The target is a dinitrogenase iron-molybdenum cofactor biosynthesis domain-containing protein from Marispirochaeta, or possibly one domain of it, and the binder is a 119-residue nanobody. Every structure and outcome here is a model's prediction, not a laboratory measurement.

Target sequence: MKYAIAADGSQMAGHFGHAPSFIVVDIRNGKTVSRQEFPSPPHAPGRIPAFVKELGAGCVVVGGIGGQAKALFSQQGIEQICGITGSIDDVIAALEAGTLEDGGDLCDHSHGH

Starting nanobody, numbered sequentially rather than by an antibody scheme: QVQLVESGGGLVQAGGSLRLSCAASGSIADIFALGWYRQAPGKQRELVATIVLPDYLNYADSVKGRFTISRDNAKNTVYLQMNSLKPEDTAVYYCRHDKRTDDGVAEYWGQGTQVTVSS

The predicted pose of the binder on its target:
């Protein structure tokens, strides 16, 4: 499955809508088979869900995300894992291991770490 | 401004092929994504194939292995080669270009070209 990870350098972006970049990883049988980084499109309503769709990701991994954005991703058939913080490498390792879990209450809060 | 002109649509038998073209003109600098979308009657417009520049390709699962997106930079033209066409491919096909601007993103769409696949 391809995942689009909202990134700020080597760390998770606090909110997907202001992420400087998206890292796309293709994970097959617990292994990353490709990894590419793309600059985020300029900020505009609905633009990031469309961009993630253009990248072909089936799931987006983000820090903060609001309900309207979740609805837009769901309309595109894109699953969301939200409330995620920490380093991109640790997030990718958790995706490989199948241990990355949704952050629950943290999804509705922006985390500018 | 960007102007997009699609061509190559038509009526074709199931199993047949068509090649769509989308010629771009105007202020075409700073395009960062382009591709083909389609809309069948009563359905939402859906992604068919995209290029995130310079060379990242993505295809909808329903068309993988049958459709090929490509471009000719000298002619500023993007193509969709559609092989092994099925009745469910019947739709209006739209070309889209996304351009970075000072104020954000400009999205440009062509007028659409009808593809009808008869059984």
């Amino acid at each position: 499955m391809k995942y689009a990870i909202a990134a700020d350098g080597s760390q998770m972006a606090g909110h997907f809508g202001h992420a400087p970049s998206f890292i796309v990883v293709d994970i097959r049988n617990g292994k990353t088979v490709s990894r590419q980084e793309f600059p985020s499109p300029p900020h505009a309503p609905g633009r990031i869900p469309a961009f993630v769709k253009e990248l072909g990701a089936g799931c987006v991994v983000v820090g903060g995300i609001g309900g309207q954005a979740k609805a837009l991703f769901s309309q595109q058939g894109i699953e969301q894992i939200c409330g995620i913080t920490g380093s991109i490498d640790d997030v990718i390792a958790a995706l490989e291991a199948g241990t990355l879990e949704d952050g629950g209450d943290l999804c509705d809060h922006s985390h500018g770490h | 401004q960007v102007q997009l002109v699609e061509s190559g649509g038509g009526l074709v038998q199931a199993g047949g092929s068509l090649r769509l073209s989308c010629a771009a003109s105007g202020s075409i600098a700073d395009i960062f994504a382009l591709g083909w979308y389609r809309q069948a009657p009563g359905k939402q417009r859906e992604l068919v194939a995209t290029i995130v520049l310079p060379d990242y390709l993505n295809y909808a699962d329903s068309v993988k292995g049958r459709f090929t997106i490509s471009r000719d930079n000298a002619k500023n033209t993007v193509y969709l080669q559609m092989n092994s066409l099925k009745p469910e491919d019947t739709a209006v096909y739209y070309c889209r270009h996304d351009k970075r601007t000072d104020d954000g993103v400009a999205e440009y769409w062509g007028q659409g070209t009808q593809v009808t696949v008869s059984s």

The starting design sits against a target helix carrying Arg47, Phe51, Lys53, Glu54 and Leu55, and the neighboring strand and loop from Gln36 to Pro42. In CDR1, the binder's Phe32 rests on the target's Pro41 and Phe51. In CDR2, Thr50 hydrogen bonds to the backbone of the target's Glu54, while Val52 and Tyr56 cover the target's Phe38 and Leu55. CDR3 supplies salt bridges, from Arg96 to the target's Glu54 and from Asp98 and Glu107 to the target's Arg47.

Each step modifies the baseline, meaning the best design so far, and is compared with it.

Does D98V damage binding to the target? It does; predicted binding suffers. The binder's Asp98 pairs with the target's Arg47, although it also lies near the like-charged Glu54. Valine can form neither a salt bridge nor a side-chain hydrogen bond, which may leave both target charges poorly served. The variant has no reliable pose to confirm this.

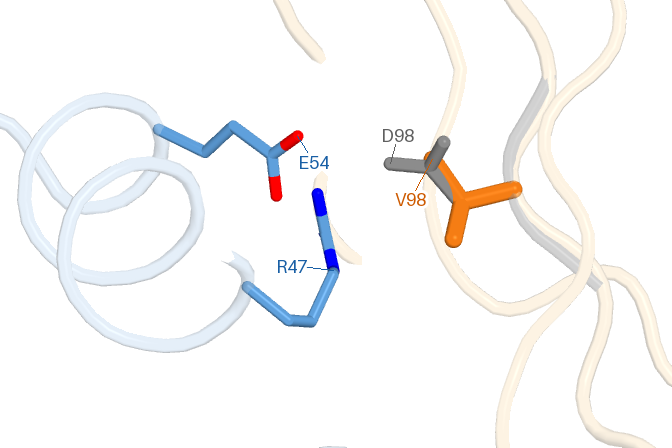
D98V overlaid on the baseline pose, with the old side chain gray, the new one orange and the target's Arg47 and Glu54 blue. These views use one predicted model apiece and draw its polar contacts as dashes; the text goes by what most predictions agree on, which may be fewer bonds.

Where does the T50M/R96K/D98S variant land relative to the baseline? Far below it, by prediction. All three original residues make polar contacts with the target's Glu54 or Arg47. Methionine lacks threonine's hydroxyl, lysine offers fewer hydrogen bonds than arginine, and serine has no charge. Without a dependable pose, the blame cannot be divided.

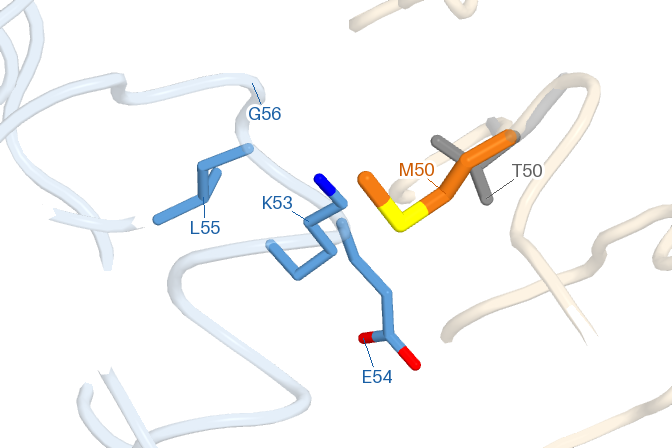
T50M overlaid on the baseline pose, near the target's Lys53, Glu54, Leu55 and Gly56.

Does T50Y/D98S/R100K leave binding unchanged? No, predicted binding goes down. The binder's Arg100 ordinarily lies against the target's Pro42, but this variant cannot be placed with confidence. A tyrosine may be too bulky where Thr50 meets the target's helix, and Ser98 again gives up the charge pairing with the target's Arg47.

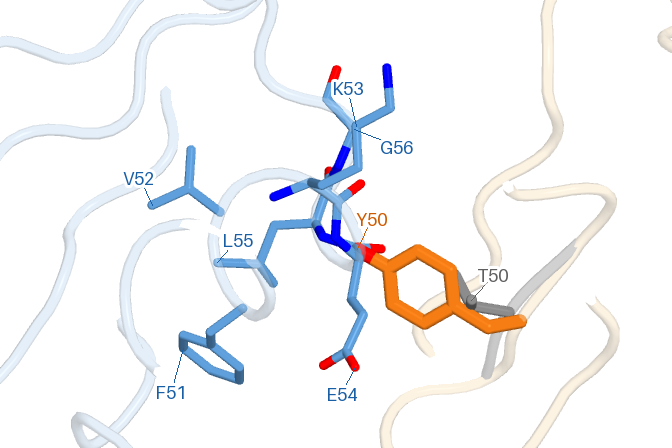
T50Y overlaid on the baseline pose, beside the target's Phe51 through Gly56.

Does Y56S/D98Y/V105M harm binding? It doesn't; predicted binding improves greatly, and this becomes the baseline. The binder's Tyr98 hydrogen bonds to both Arg47 and Glu54 of the target and lays its ring against Phe51. Met105 trades valine's contacts with the target's Pro42 and Arg47 for Pro39, Ser40, Pro41 and Phe51. Ser56 keeps a hydrogen bond to the target's Lys2 but gives up tyrosine's other contacts.

The pose shifts too. The binder's Phe32 leaves the target's Pro41 for Phe38 and Pro39, and framework Tyr37 gains a hydrogen bond to the target's Glu54. Better coverage of the nonpolar surface around the target's Phe51 is a plausible explanation, though no single substitution can claim the credit.

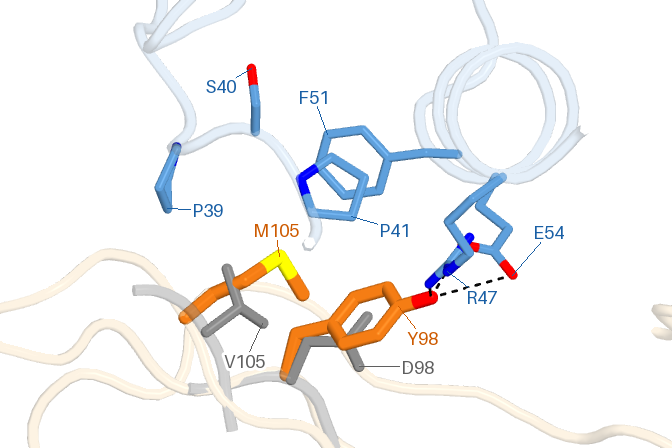
V105M and D98Y, with the old binder overlaid on the new pose, among the target's Pro39, Ser40, Pro41, Arg47, Phe51 and Glu54.

Where does A29S/L53E land relative to the baseline? Above it in the prediction, so both substitutions are carried forward. The binder's position 29, in CDR1, makes no lasting target contact before or after. In CDR2, Leu53 has a backbone hydrogen bond to the target's Gln36, whereas Glu53 only grazes Gln36 and Phe38. The binder's Pro54 now settles against that glutamine, but these small changes do not clearly explain the gain.

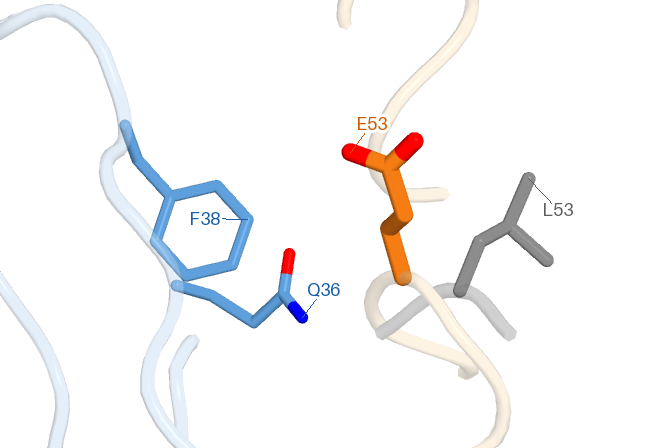
L53E beside the target's Gln36 and Phe38.

Does A33L leave binding unchanged? No, predicted binding goes up, and Leu33 joins the baseline. Alanine at this CDR1 position has no persistent contact, while the longer leucine reaches the target's Glu54. Framework Leu47 also regains a contact with the target's Lys53 that was lost in the pose shift. Leucine probably fills spare room beside the helix, outweighing the renewed approach of the binder's Arg96 to the target's like-charged Arg47.

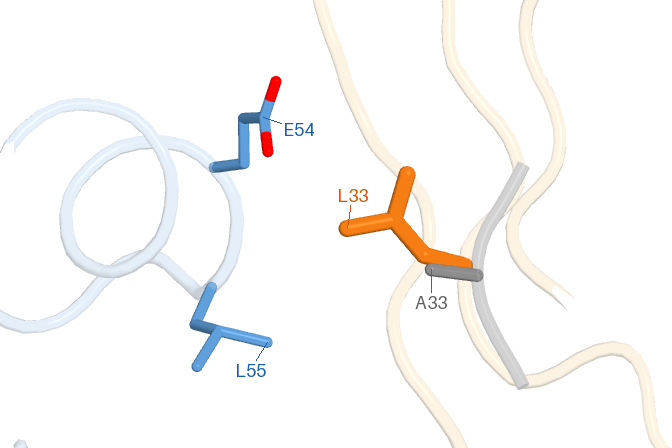
A33L beside the target's Glu54 and Leu55.

Does F32L/P54D/N58S weaken binding? It does; predicted binding suffers badly. The binder's Leu32 keeps the target's Phe38 and Pro39 but no longer reaches Phe51. In CDR2, Asp54 adds a hydrogen bond to the target's Gln36, while Ser58 only brushes the target's Gly56, where asparagine rested. The binder's Arg100 and Met105 also lose contacts, so the new hydrogen bond seems a poor trade for the packing.

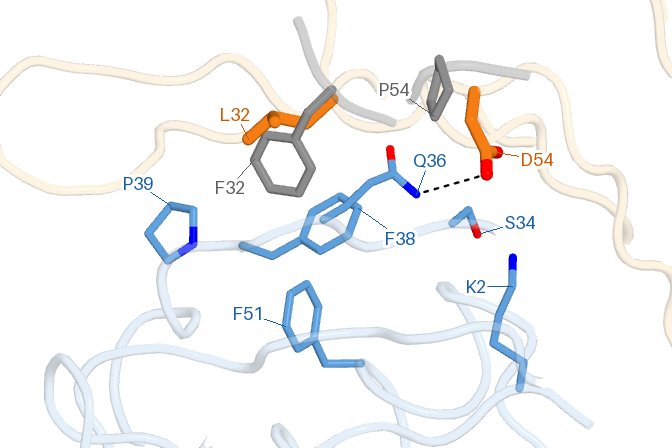
F32L and P54D with the target's Lys2, Ser34, Gln36, Phe38, Pro39 and Phe51.

How does F32I/Y98W compare with the baseline? It is predicted to fall far below. Of phenylalanine's three target partners, Ile32 keeps only Phe38. Trp98 spreads over the target's Pro41, Pro42, Arg47 and Phe51 and still hydrogen bonds to Glu54, but loses the hydrogen bond to Arg47. A broader ring evidently does not rescue this pair, and either substitution could be responsible.

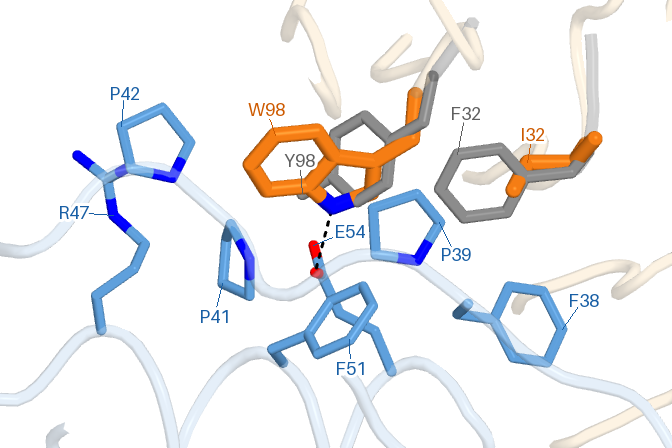
Y98W and F32I with the target's Phe38, Pro39, Pro41, Pro42, Arg47, Phe51 and Glu54.

Does T101I leave binding unchanged? Yes, predicted binding is about the same, and the baseline keeps threonine. Neither side chain at this CDR3 position holds a contact with the target, so the extra hydrophobic surface presumably has nothing to bury itself against.

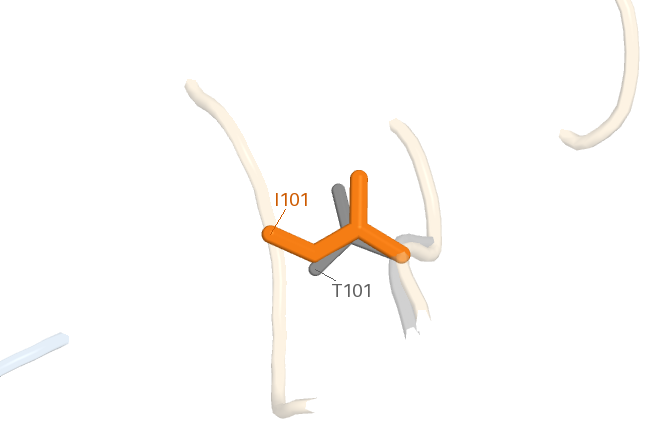
T101I, with no target residue close enough to draw.

Does N58D/Y98D damage binding? It does; predicted binding drops sharply, and no trustworthy pose emerges. Aspartate at binder position 98 makes a salt bridge in the starting design, but restoring it now removes the ring against the target's Phe51 and probably returns a negative charge to the vicinity of Glu54. Asp58 adds another where asparagine meets the target's Gly56. Either may contribute.

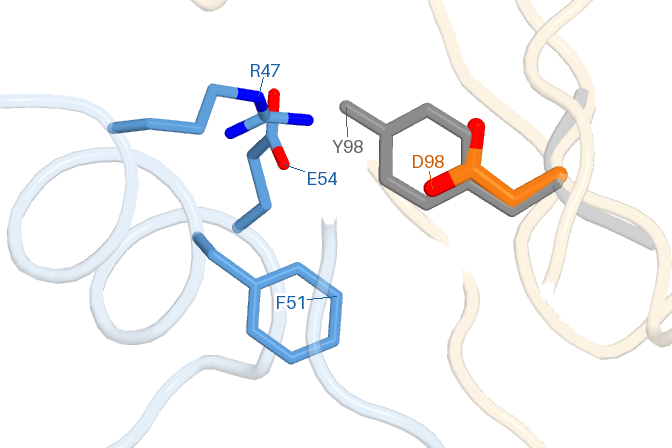
Y98D overlaid on the baseline pose, with the target's Arg47, Phe51 and Glu54.

Where does L33F/V52G land relative to the baseline? Far below it, as modelled. The binder's Phe33 still touches the target's Glu54, but Gly52 has no side chain to replace valine's packing on the target's Phe38 and Leu55. The binder's Leu47, Thr50 and Asn58 also lose packing along the helix and the loop after it. A cavity at position 52, crowding at 33, or both could loosen this edge.

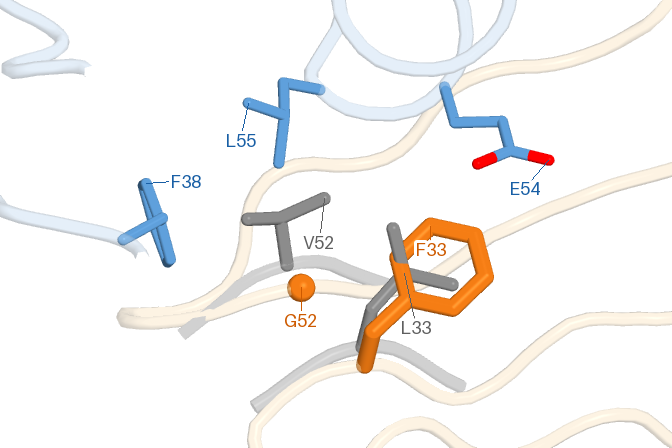
V52G and L33F with the target's Phe38, Glu54 and Leu55.

Does L33I/S56P/N58T leave binding unchanged? No, predicted binding goes far down, and the pose is too uncertain to supply new contacts. Proline lacks Ser56's capacity to donate hydrogen bonds, may forfeit the link to the target's Lys2, and restricts the CDR2 backbone. Isoleucine and threonine branch close to the backbone, which may fit poorly against the target's Glu54 and Gly56.

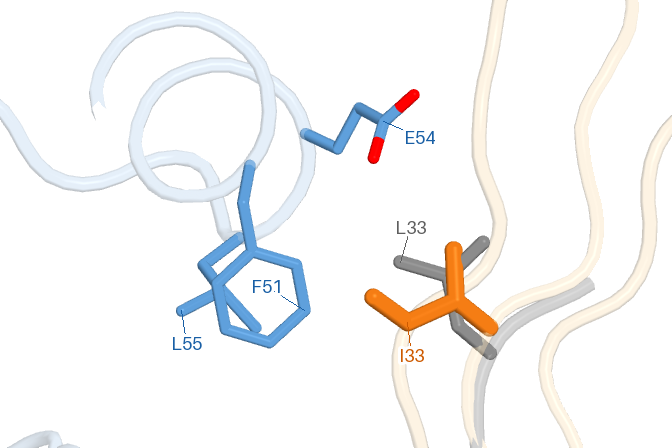
L33I near the target's Phe51, Glu54 and Leu55.

Does F32Y/L33K/T50I hurt binding? It does; predicted binding suffers heavily, with no credible placement on the target. Tyr32 would bring a hydroxyl to the nonpolar patch at the target's Phe38, Pro39 and Phe51, while Ile50 removes one beside the backbone of the target's Glu54. Lys33 might seem a natural partner for that glutamate, but the binder's Arg96 already pairs with it. Their separate effects remain unknown.

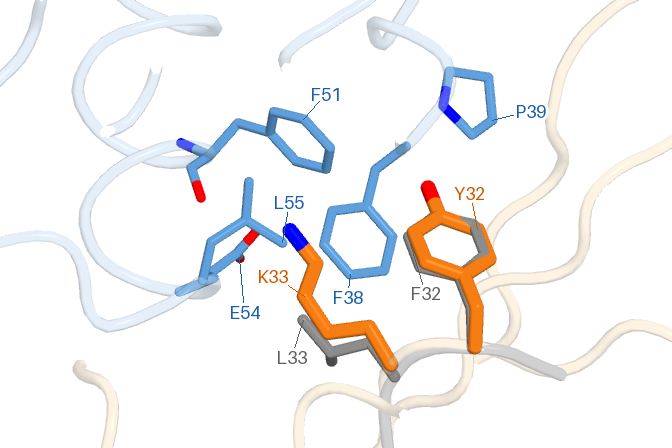
F32Y and L33K overlaid on the baseline pose, with the target's Phe38, Pro39, Phe51, Glu54 and Leu55.

Where does D103S land relative to the baseline? On par in the prediction, so aspartate stays. This CDR3 position has no regular target partner with either residue, which likely explains why removing its charge matters so little.

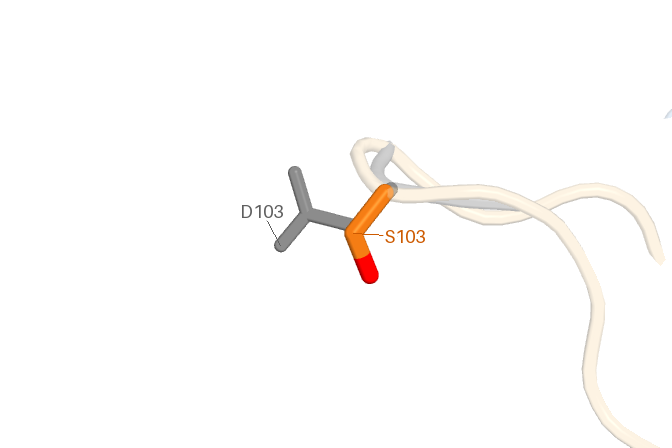
D103S, with no target residue near enough to show.

Does F32L/Y98F leave binding unchanged? No, predicted binding goes down. The binder's Phe98 packs against the target's Pro39 and Phe51 but, lacking a hydroxyl, loses the hydrogen bonds to Arg47 and Glu54. The binder's Leu32 and Met105 both miss the target's Phe51. Polar and nonpolar losses come together here, so the hydroxyl's own worth is not isolated.

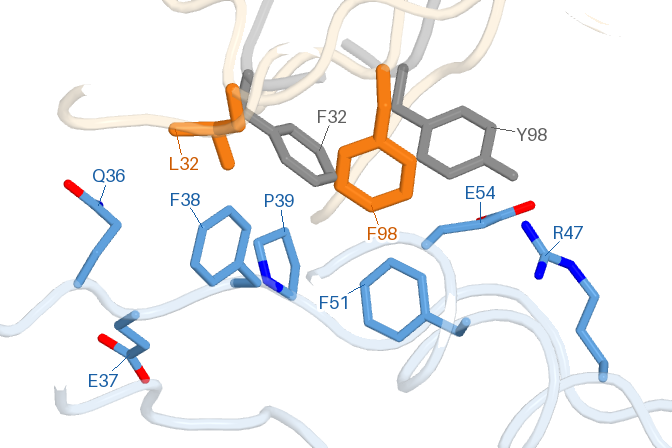
F32L and Y98F with the target's Gln36 through Pro39, Arg47, Phe51 and Glu54.

Does F32L/P54S damage binding? It does; predicted binding falls steeply. The binder's Ser54 hydrogen bonds to the target's Gln36 in place of proline's packing, and may make CDR2 more flexible. Leu32 again misses the target's Phe51, and Met105 loses the target's Ser40. The recurring gap at Phe51 suggests that position 32 needs its ring, although it never changes alone.

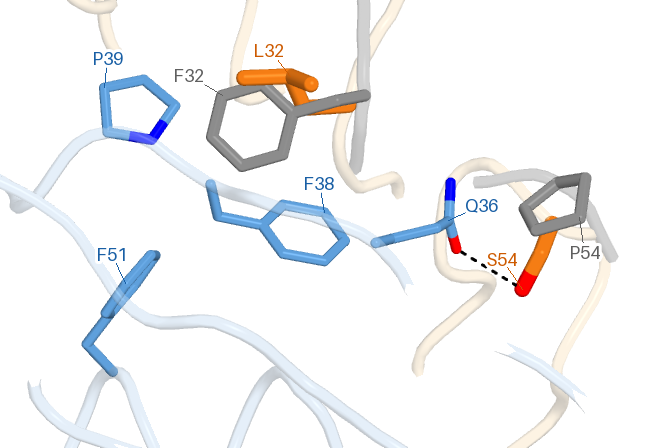
F32L and P54S with the target's Gln36, Phe38, Pro39 and Phe51.

The best design overall is therefore A29S/A33L/L53E/Y56S/D98Y/V105M, which has a confidently modelled interface and is predicted to bind far better than the start.

Final sequence: QVQLVESGGGLVQAGGSLRLSCAASGSISDIFLLGWYRQAPGKQRELVATIVEPDSLNYADSVKGRFTISRDNAKNTVYLQMNSLKPEDTAVYYCRHYKRTDDGMAEYWGQGTQVTVSS

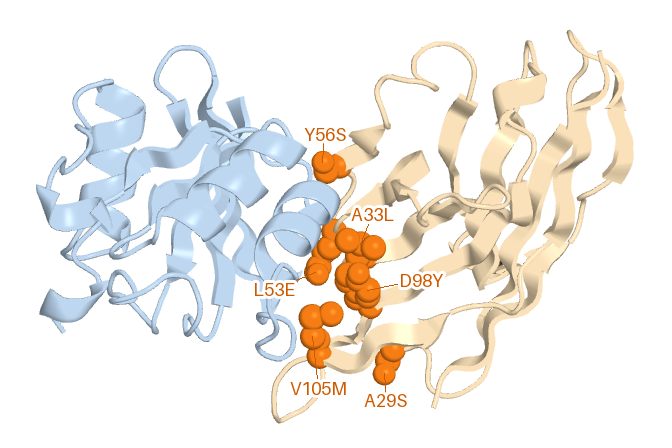
The final complex, with the target pale blue, the binder pale orange and the side chains that differ from the start as orange spheres.

The predictions favor a binder that covers the target's nonpolar surface at Phe38, Pro39, Phe51 and Leu55, using an aromatic Phe32, a compact Val52 and a long, flexible Met105. They also favor surrounding the target's Glu54 with hydrogen bonds from Tyr37 and Thr50, a salt bridge from Arg96 and packing from Leu33, the only substitution that improves predicted binding when tried alone. Tyrosine suits binder position 98, apparently because it both packs on the target's Phe51 and links Arg47 with Glu54, while the binder's Glu107 supplies the countercharge for that arginine. At the rim, the favored design keeps Pro54, Ser56 and Asn58 against the target's Gln36, Lys2 and Gly56, respectively.

The predictions disfavor valine at binder position 98, and combinations that shrink 32 or 52, replace Thr50 with something bulkier, or trade Pro54 for a polar side chain. The substitutions tried at 101 and 103, away from the contact surface, make little predicted difference.